# Reading a nanobody interface with a prefoldin subunit

The target is a subunit of the co-chaperone prefoldin from Saccharomycetales yeasts. Its site combines helical surfaces with neighboring strands and loops.

Target sequence: MSEAEKQQAQEQKAQQLQAQYNNYQEALTELQSQLSTITSQVSEHNIVDKTLAEIPPEKRNGRKCFKMIGGVLVEKTVDEVIKILDEEKKQLLQTREEVEKSFVSTKKEMEQWMTKNKVKIMRQ

Starting nanobody sequence: ELQLVESGGGLVQAGGSLTVSCAASGRPISSYLMAWSRQAPGKERELVAGITQRGATIYADTVKGRFTISRDNAKNTLYLQMNSLKPEDTAMYYCAARRGDLMVSVDLLAYWGQGTQVTVSG

Here is the predicted structure of the unmutated complex.
Amino acid sequence: MSEAEKQQAQEQKAQQLQAQYNNYQEALTELQSQLSTITSQVSEHNIVDKTLAEIPPEKRNGRKCFKMIGGVLVEKTVDEVIKILDEEKKQLLQTREEVEKSFVSTKKEMEQWMTKNKVKIMRQ
Amino acid sequence: ELQLVESGGGLVQAGGSLTVSCAASGRPISSYLMAWSRQAPGKERELVAGITQRGATIYADTVKGRFTISRDNAKNTLYLQMNSLKPEDTAMYYCAARRGDLMVSVDLLAYWGQGTQVTVSG
């Protein structure tokens, strides 16, 4: 085996390791972006829910509310909106849990792959 | 840090028209759900009209077909065109805003102007 062939094989392996590392990083970045979005949506739901809960019950029937549904504002009662928001928040929390599990499992898979292939990240 | 200043109120005869304006500063209104509310003497503040960041609009039943809300993001200005005015439309008109778009009600509006008086005679 020539020195040129040996050097080319080492370069190809380094490129393959770099590509796989980039794939892990892209997956983790996407999952983190999803978590950030869901967390913001849950926070907004909590703010609205708290505000509506503070409306005195005797004033709720007269209070005009418009809920965003499918890009359109739809007139609903305060109690109807509270119910819709509770269900939406439940689904957001379930999705967040699934994404968190995927993030943890992907990160563990990357760390195991790095150990197996003796890949080390230089910290800054 | 969003600041809102209304203008254009005044006295108008029943059946007439008036446009009120809201000049915003500190932040671009393109990031907010914008609204007009009004308060007549002895009454609670009520939502008159709203416009979302993406341009969807709502109106109180009492003004639907007569009032038009619009925004000019380039001028950072909100408008309310009021036609076929009635004495019942007499009120202090407030420009208001909030960041989120899950829903709108007067209870969720966080930023408020000082108001501009609209008086409809006859």

All structures and binding effects described here are computed, not measured. Residues are numbered sequentially along each chain, without an antibody numbering scheme. Replacements are always in the binder, and each design is built from and compared with the baseline, the best design so far.

## 1. Positions 58 and 101

This design has leucine in place of Ile58, which rests on target Phe66 and Leu73, and valine in place of Asp101, which grazes target Glu44 and Met68. Is it predicted to bind more strongly than the baseline, or more weakly?

Result: Far more weakly, with no reliable pose. Leucine's different branching may fit poorly, but either replacement could be responsible.

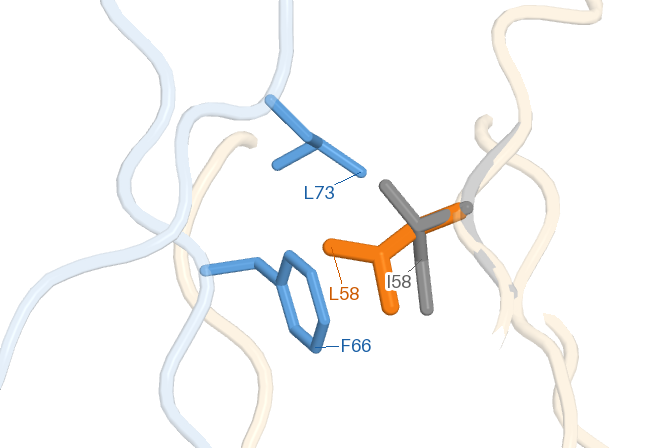
Leucine (orange) in place of Ile58 (gray), overlaid on the baseline pose beside target Phe66 and Leu73 (blue). These views use one predicted model apiece and draw its polar contacts as dashes; the text goes by what most predictions agree on, which may be fewer bonds.

## 2. Positions 103 and 108

CDR3 takes leucine in place of Met103, which contacts target Val48, Leu52, Cys65 and Lys67, and asparagine in place of Leu108, which contacts target Val48 and Thr51. Is this predicted to be the better binder?

Result: No, far worse, and its placement is uncertain. Asparagine's amide may be poorly suited to this largely nonpolar patch.

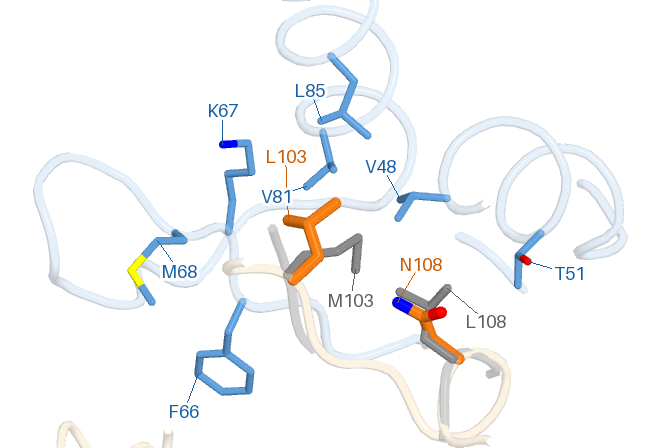
Leu103 and Asn108 overlaid on the baseline pose, near target Val48, Thr51 and Lys67.

## 3. Positions 103 and 108

Facing those same target residues, this design has valine in place of Met103 and isoleucine in place of Leu108. Is its predicted affinity enhanced?

Result: Yes, and it becomes the baseline. Val103 meets target Val48 and Leu85, while Ile108 meets target Thr51 and Leu52. Compact, branched side chains may fit well enough to outweigh three salt bridges lost elsewhere.

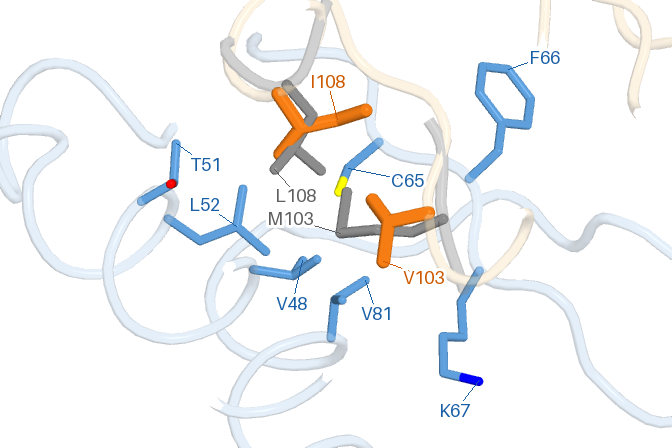
Val103 and Ile108 with target Val48, Thr51 and Leu52.

## 4. Positions 102 and 107

Binder Leu102 lies against target Glu44 and His45 and shares a backbone hydrogen bond with target Met68. Binder Asp107 touches target Ile55 and forms a salt bridge with target Arg63. With tyrosine in place of Leu102 and lysine in place of Asp107, is modelled binding stronger or weaker?

Result: Far weaker, without a dependable pose. Lysine may repel target Arg63, and tyrosine may be too bulky.

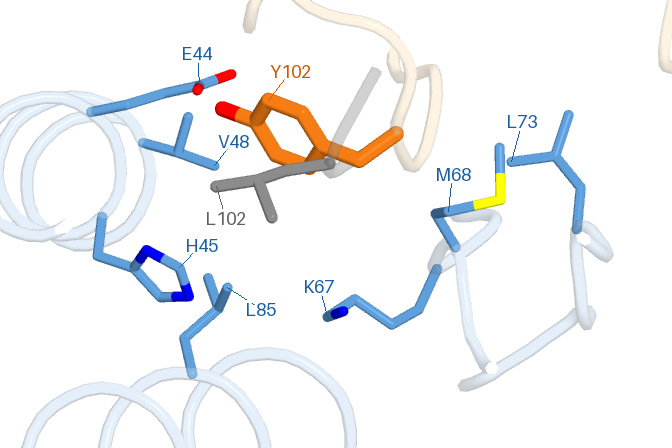
Tyr102 overlaid on the baseline pose, near target Glu44, His45 and Met68.

## 5. Positions 102 and 103

Histidine goes in place of Leu102, beside target Glu44 and His45, and phenylalanine in place of Val103, against target Val48 and Leu85. Is better binding predicted?

Result: No, far worse, and no clear pose emerges. The rings may crowd a surface suited to smaller side chains.

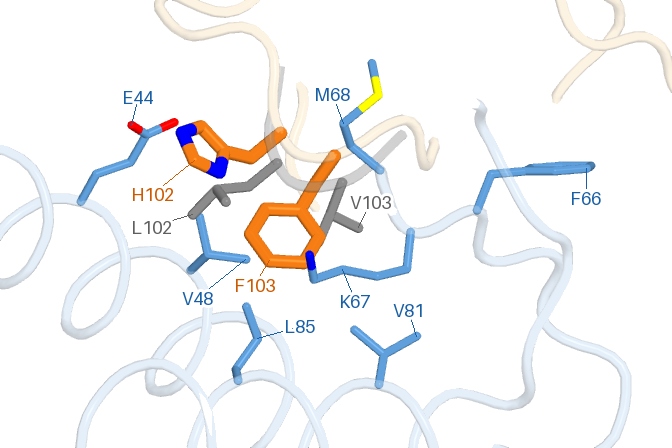
His102 and Phe103 overlaid on the baseline pose, near target Glu44, Val48 and Leu85.

## 6. Positions 54 and 58

CDR2 takes alanine in place of Arg54, which grazes target Met68, and glycine in place of Ile58, which rests on target Phe66 and Leu73. Is computed affinity enhanced?

Result: No, comparable, so the baseline stays. Ala54 has no steady contact, and Gly58 only brushes target Phe66 and Leu73. New framework contacts, including a salt bridge from binder Glu44 to target Arg63, may compensate.

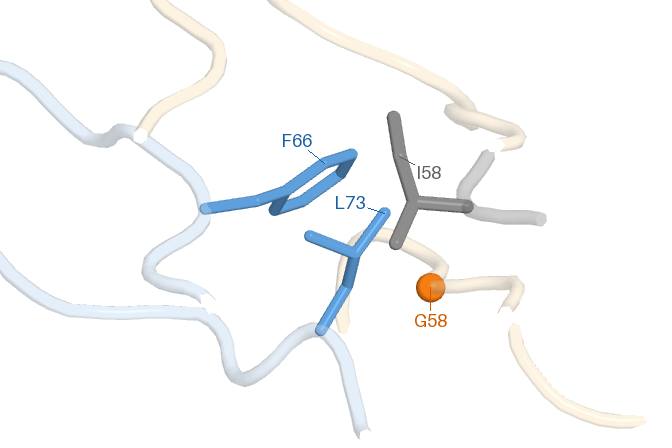
Glycine in place of Ile58, beside target Phe66 and Leu73.

## 7. Positions 54 and 107

Methionine goes in place of both Arg54, near target Met68, and Asp107, the partner of target Arg63. Is a stronger or weaker binder expected?

Result: A far weaker one, with no trustworthy pose. Since design 6 tolerates losing Arg54, removing Asp107's salt bridge is the likelier cause.

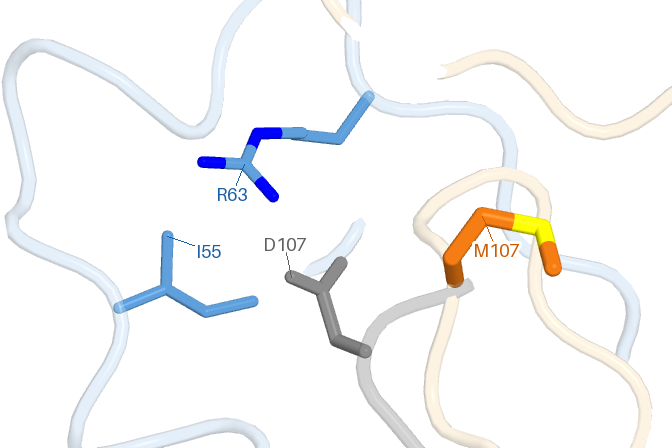
Met107 overlaid on the baseline pose, near target Ile55 and Arg63.

## 8. Positions 104 and 108

Binder Val104 touches target Leu73 and makes a backbone hydrogen bond with target Phe66; binder Ile108 touches target Thr51 and Leu52. With isoleucine in place of Val104 and threonine in place of Ile108, is binding predicted to improve?

Result: No, it is comparable, and neither replacement is kept. Ile104 preserves both contacts, and Thr108 still reaches target Leu52. Both retain a branched shape, which may explain the tolerance.

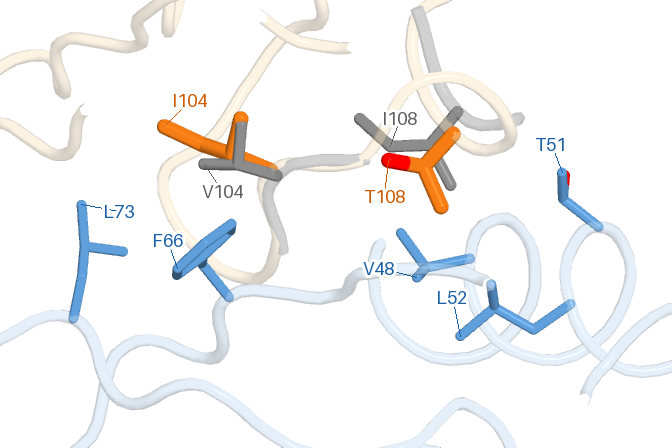
Ile104 and Thr108 with target Leu52, Phe66 and Leu73.

## 9. Positions 52 and 98

This design has phenylalanine in place of Thr52, which contacts target Met68 and Leu73, and leucine in place of Arg98, which skims target Ile47 and Val48. Is predicted affinity enhanced?

Result: No, greatly diminished, and the pose is unreliable. The phenyl ring may not fit where threonine sits against the target's strands.

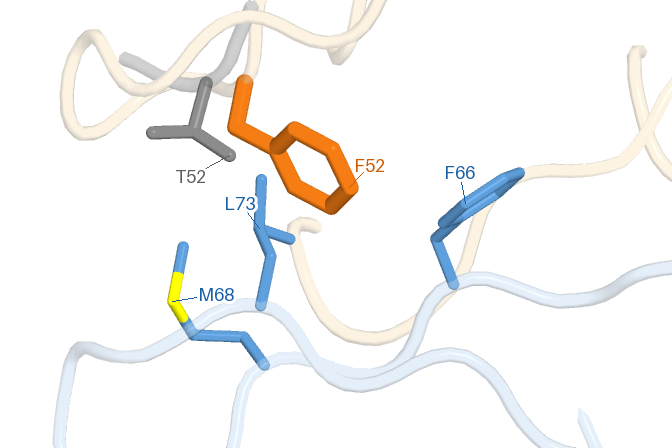
Phenylalanine in place of Thr52, beside target Phe66, Met68 and Leu73.

## 10. Positions 102 and 107

Threonine goes in place of Leu102, against target Glu44 and His45, and glycine in place of Asp107, against target Ile55 and Arg63. Is computed binding stronger or weaker?

Result: Far weaker, with no settled placement. Glycine cannot form the salt bridge, and threonine probably offers too little nonpolar surface.

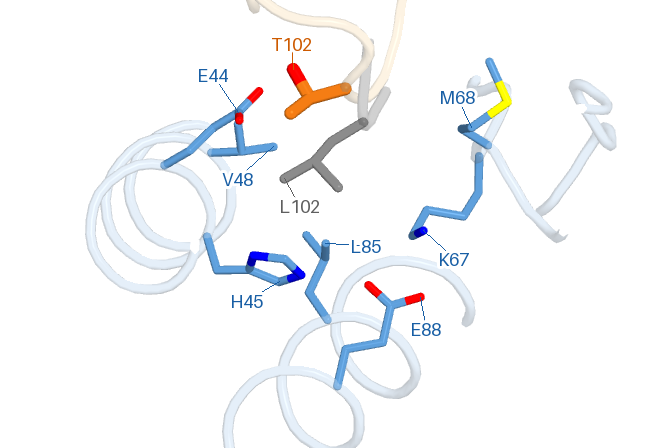
Thr102 overlaid on the baseline pose, near target Glu44, His45 and Leu85.

## 11. Positions 102 and 108

CDR3 takes valine in place of Leu102, beside target Glu44 and His45, and histidine in place of Ile108, beside target Thr51 and Leu52. Is this predicted to be the better binder?

Result: No, far worse, without a credible pose. Valine may lack leucine's reach, and histidine's polar ring may suit the helix poorly.

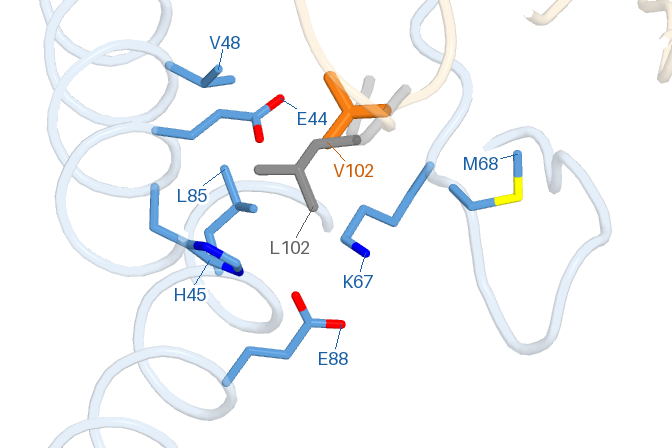
Val102 overlaid on the baseline pose, near target Glu44, His45 and Leu85.

## 12. Positions 56 and 58

Glycine goes in place of both Ala56, which skims target Gly71 and Leu73, and Ile58, which rests on target Phe66 and Leu73. Is modelled affinity enhanced?

Result: Yes, and both glycines enter the baseline. They touch the target only lightly, but binder Leu33 and Leu47 gain contacts with target Leu73 and Cys65 respectively, and binder Glu44 pairs with target Arg63. Although two other contacts disappear, a trimmer CDR2 may let the nanobody settle better. Design 6 also has Gly58, suggesting that its effect depends on the accompanying replacement.

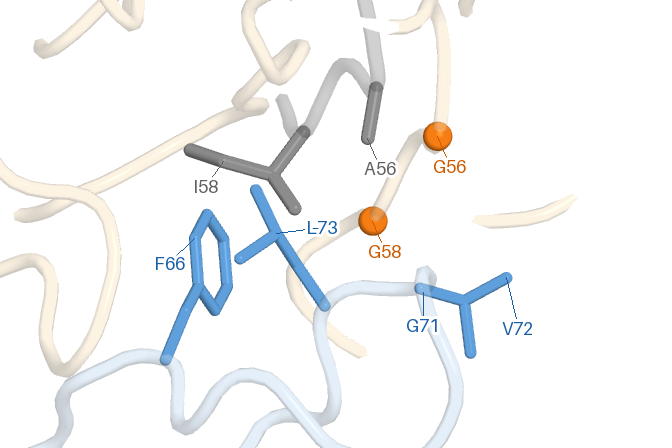
Gly56 and Gly58 with target Phe66, Gly71, Val72 and Leu73.

## 13. Positions 103 and 104

Binder Val103 now sits among target Val48, Cys65, Val81 and Leu85, while binder Val104 lies on target Phe66 and Leu73. With isoleucine in place of Val103 and threonine in place of Val104, is predicted binding stronger or weaker?

Result: Far weaker, leaving the pose uncertain. Isoleucine may be the wrong shape for the pocket, and threonine brings a hydroxyl to a nonpolar surface.

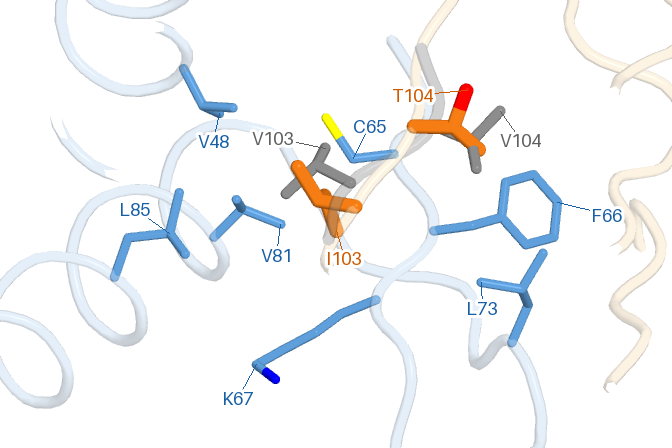
Ile103 and Thr104 with target Val48, Phe66, Leu73 and Leu85.

## 14. Positions 52 and 104

This design has asparagine in place of Thr52 and threonine in place of Val104. Both old residues contact target Leu73. Is better binding expected?

Result: No, far worse. Thr104 keeps its backbone bond and packing with target Phe66, but neither new residue sits firmly on target Leu73, and binder Leu33 loses that contact too. Added polarity around this leucine is a plausible cause.

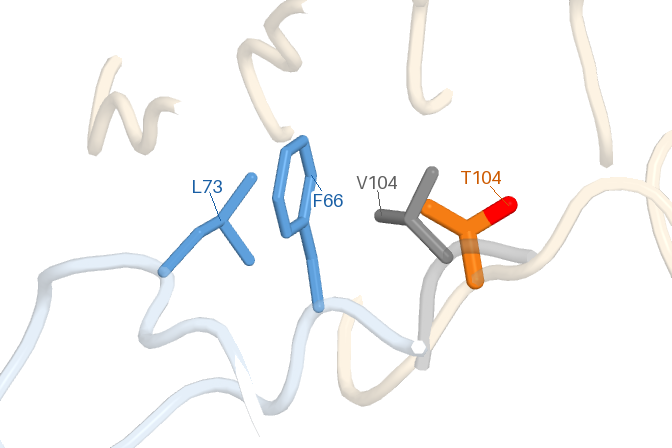
Threonine in place of Val104, beside target Phe66 and Leu73.

## 15. Positions 56 and 103

Threonine goes in place of Gly56, which brushes target Gly71, Val72 and Leu73, and isoleucine in place of Val103, in the pocket by target Val48 and Leu85. Is computed affinity enhanced?

Result: No, greatly diminished. Thr56 meets target Met68 and Val72, and Ile103 meets target Val48, Leu52, Lys67 and Val81. However, target Leu73 loses its backbone hydrogen bond with binder Thr57 and its contact with binder Leu33. The extra bulk may push the backbones apart.

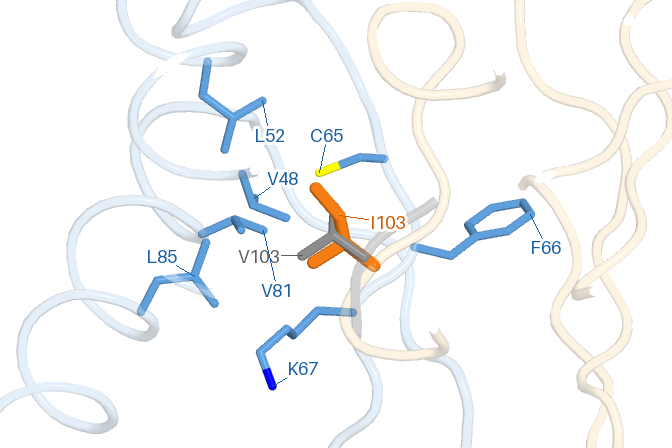
Isoleucine in place of Val103, among target Val48, Leu52, Lys67 and Val81.

## 16. Positions 100 and 108

CDR3 takes arginine in place of Gly100, which grazes target Glu44, and leucine in place of Ile108, which contacts target Val48, Thr51 and Leu52. Is a stronger or weaker binder predicted?

Result: A stronger one, which becomes the baseline. Arg100 lies against target Glu44, and Leu108, the starting residue, meets target Val48 and Thr51. Arginine's added surface and opposite charge may help, although it forms no modelled salt bridge and neither replacement is tested alone.

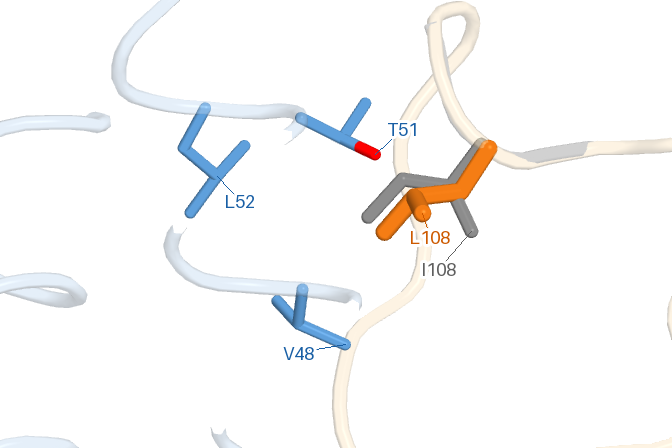
Leucine in place of Ile108, beside target Val48, Thr51 and Leu52.

## 17. Positions 102 and 108

This design has tryptophan in place of Leu102, which contacts target Glu44, His45 and Leu85, and tyrosine in place of Leu108, which contacts target Val48 and Thr51. Is it predicted to bind better?

Result: No, far worse. Tyr108 keeps the same partners. Trp102 retains the backbone bond but trades target His45 and Leu85 for Val48 and Met68, while binder Val103 loses target Cys65. The large rings may distort the loop's fit.

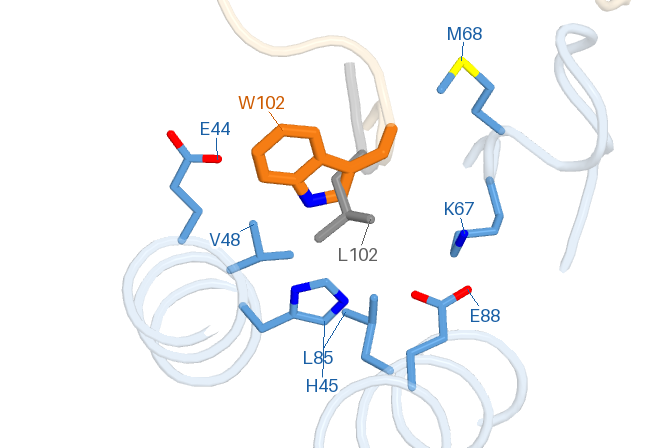
Tryptophan in place of Leu102, near target Glu44, His45, Val48 and Met68.

## 18. Positions 106 and 107

Threonine goes in place of Val106, which skims target Arg63, and phenylalanine in place of Asp107, which pairs with that arginine. Is predicted affinity enhanced?

Result: No, greatly diminished, with no reliable pose. Losing the salt bridge is a likely contributor, as in designs 4, 7 and 10.

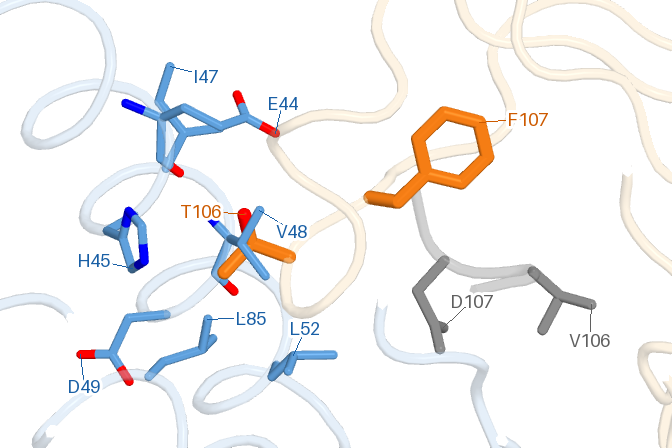
Thr106 and Phe107 overlaid on the baseline pose, with target Ile47, Val48 and Leu52.

## What this target wants from a binder

Design 16 is the best overall, with far better predicted binding than the start. It carries glycine in place of Ala56 and Ile58, arginine in place of Gly100, and valine in place of Met103.

Final sequence: ELQLVESGGGLVQAGGSLTVSCAASGRPISSYLMAWSRQAPGKERELVAGITQRGGTGYADTVKGRFTISRDNAKNTLYLQMNSLKPEDTAMYYCAARRRDLVVSVDLLAYWGQGTQVTVSG

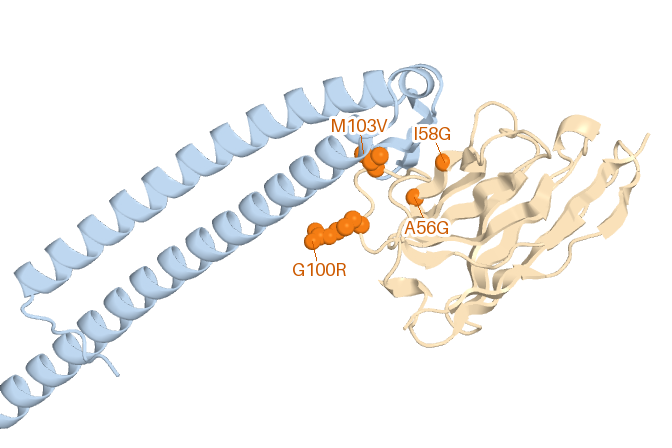
The final complex, with the target pale blue, the binder pale orange and side chains that differ from the start as orange spheres.

Because replacements come in pairs, preferences at single positions are inferences. The predictions favor a CDR3 with modest aliphatic side chains: Leu102 against target His45 and Leu85, Val103 in the pocket by target Val48 and Val81, valine or isoleucine at 104 on target Leu73, and leucine or isoleucine at 108 against the helix. Backbone hydrogen bonds join binder Leu102, Val104 and Thr57 to target Met68, Phe66 and Leu73 respectively, and glycines at binder positions 56 and 58 appear to leave room for this close approach.

Around that core, the predictions favor complementary charges: binder Asp107 with target Arg63, binder Glu44 with target Lys59 and Arg63, and binder Arg98 and Arg100 by target Glu44. In the binder, they argue against replacing Leu102 or Asp107, placing rings at 52, 102, 103 or 108, enlarging Gly56 or Val103, and adding polarity at 52 and 104.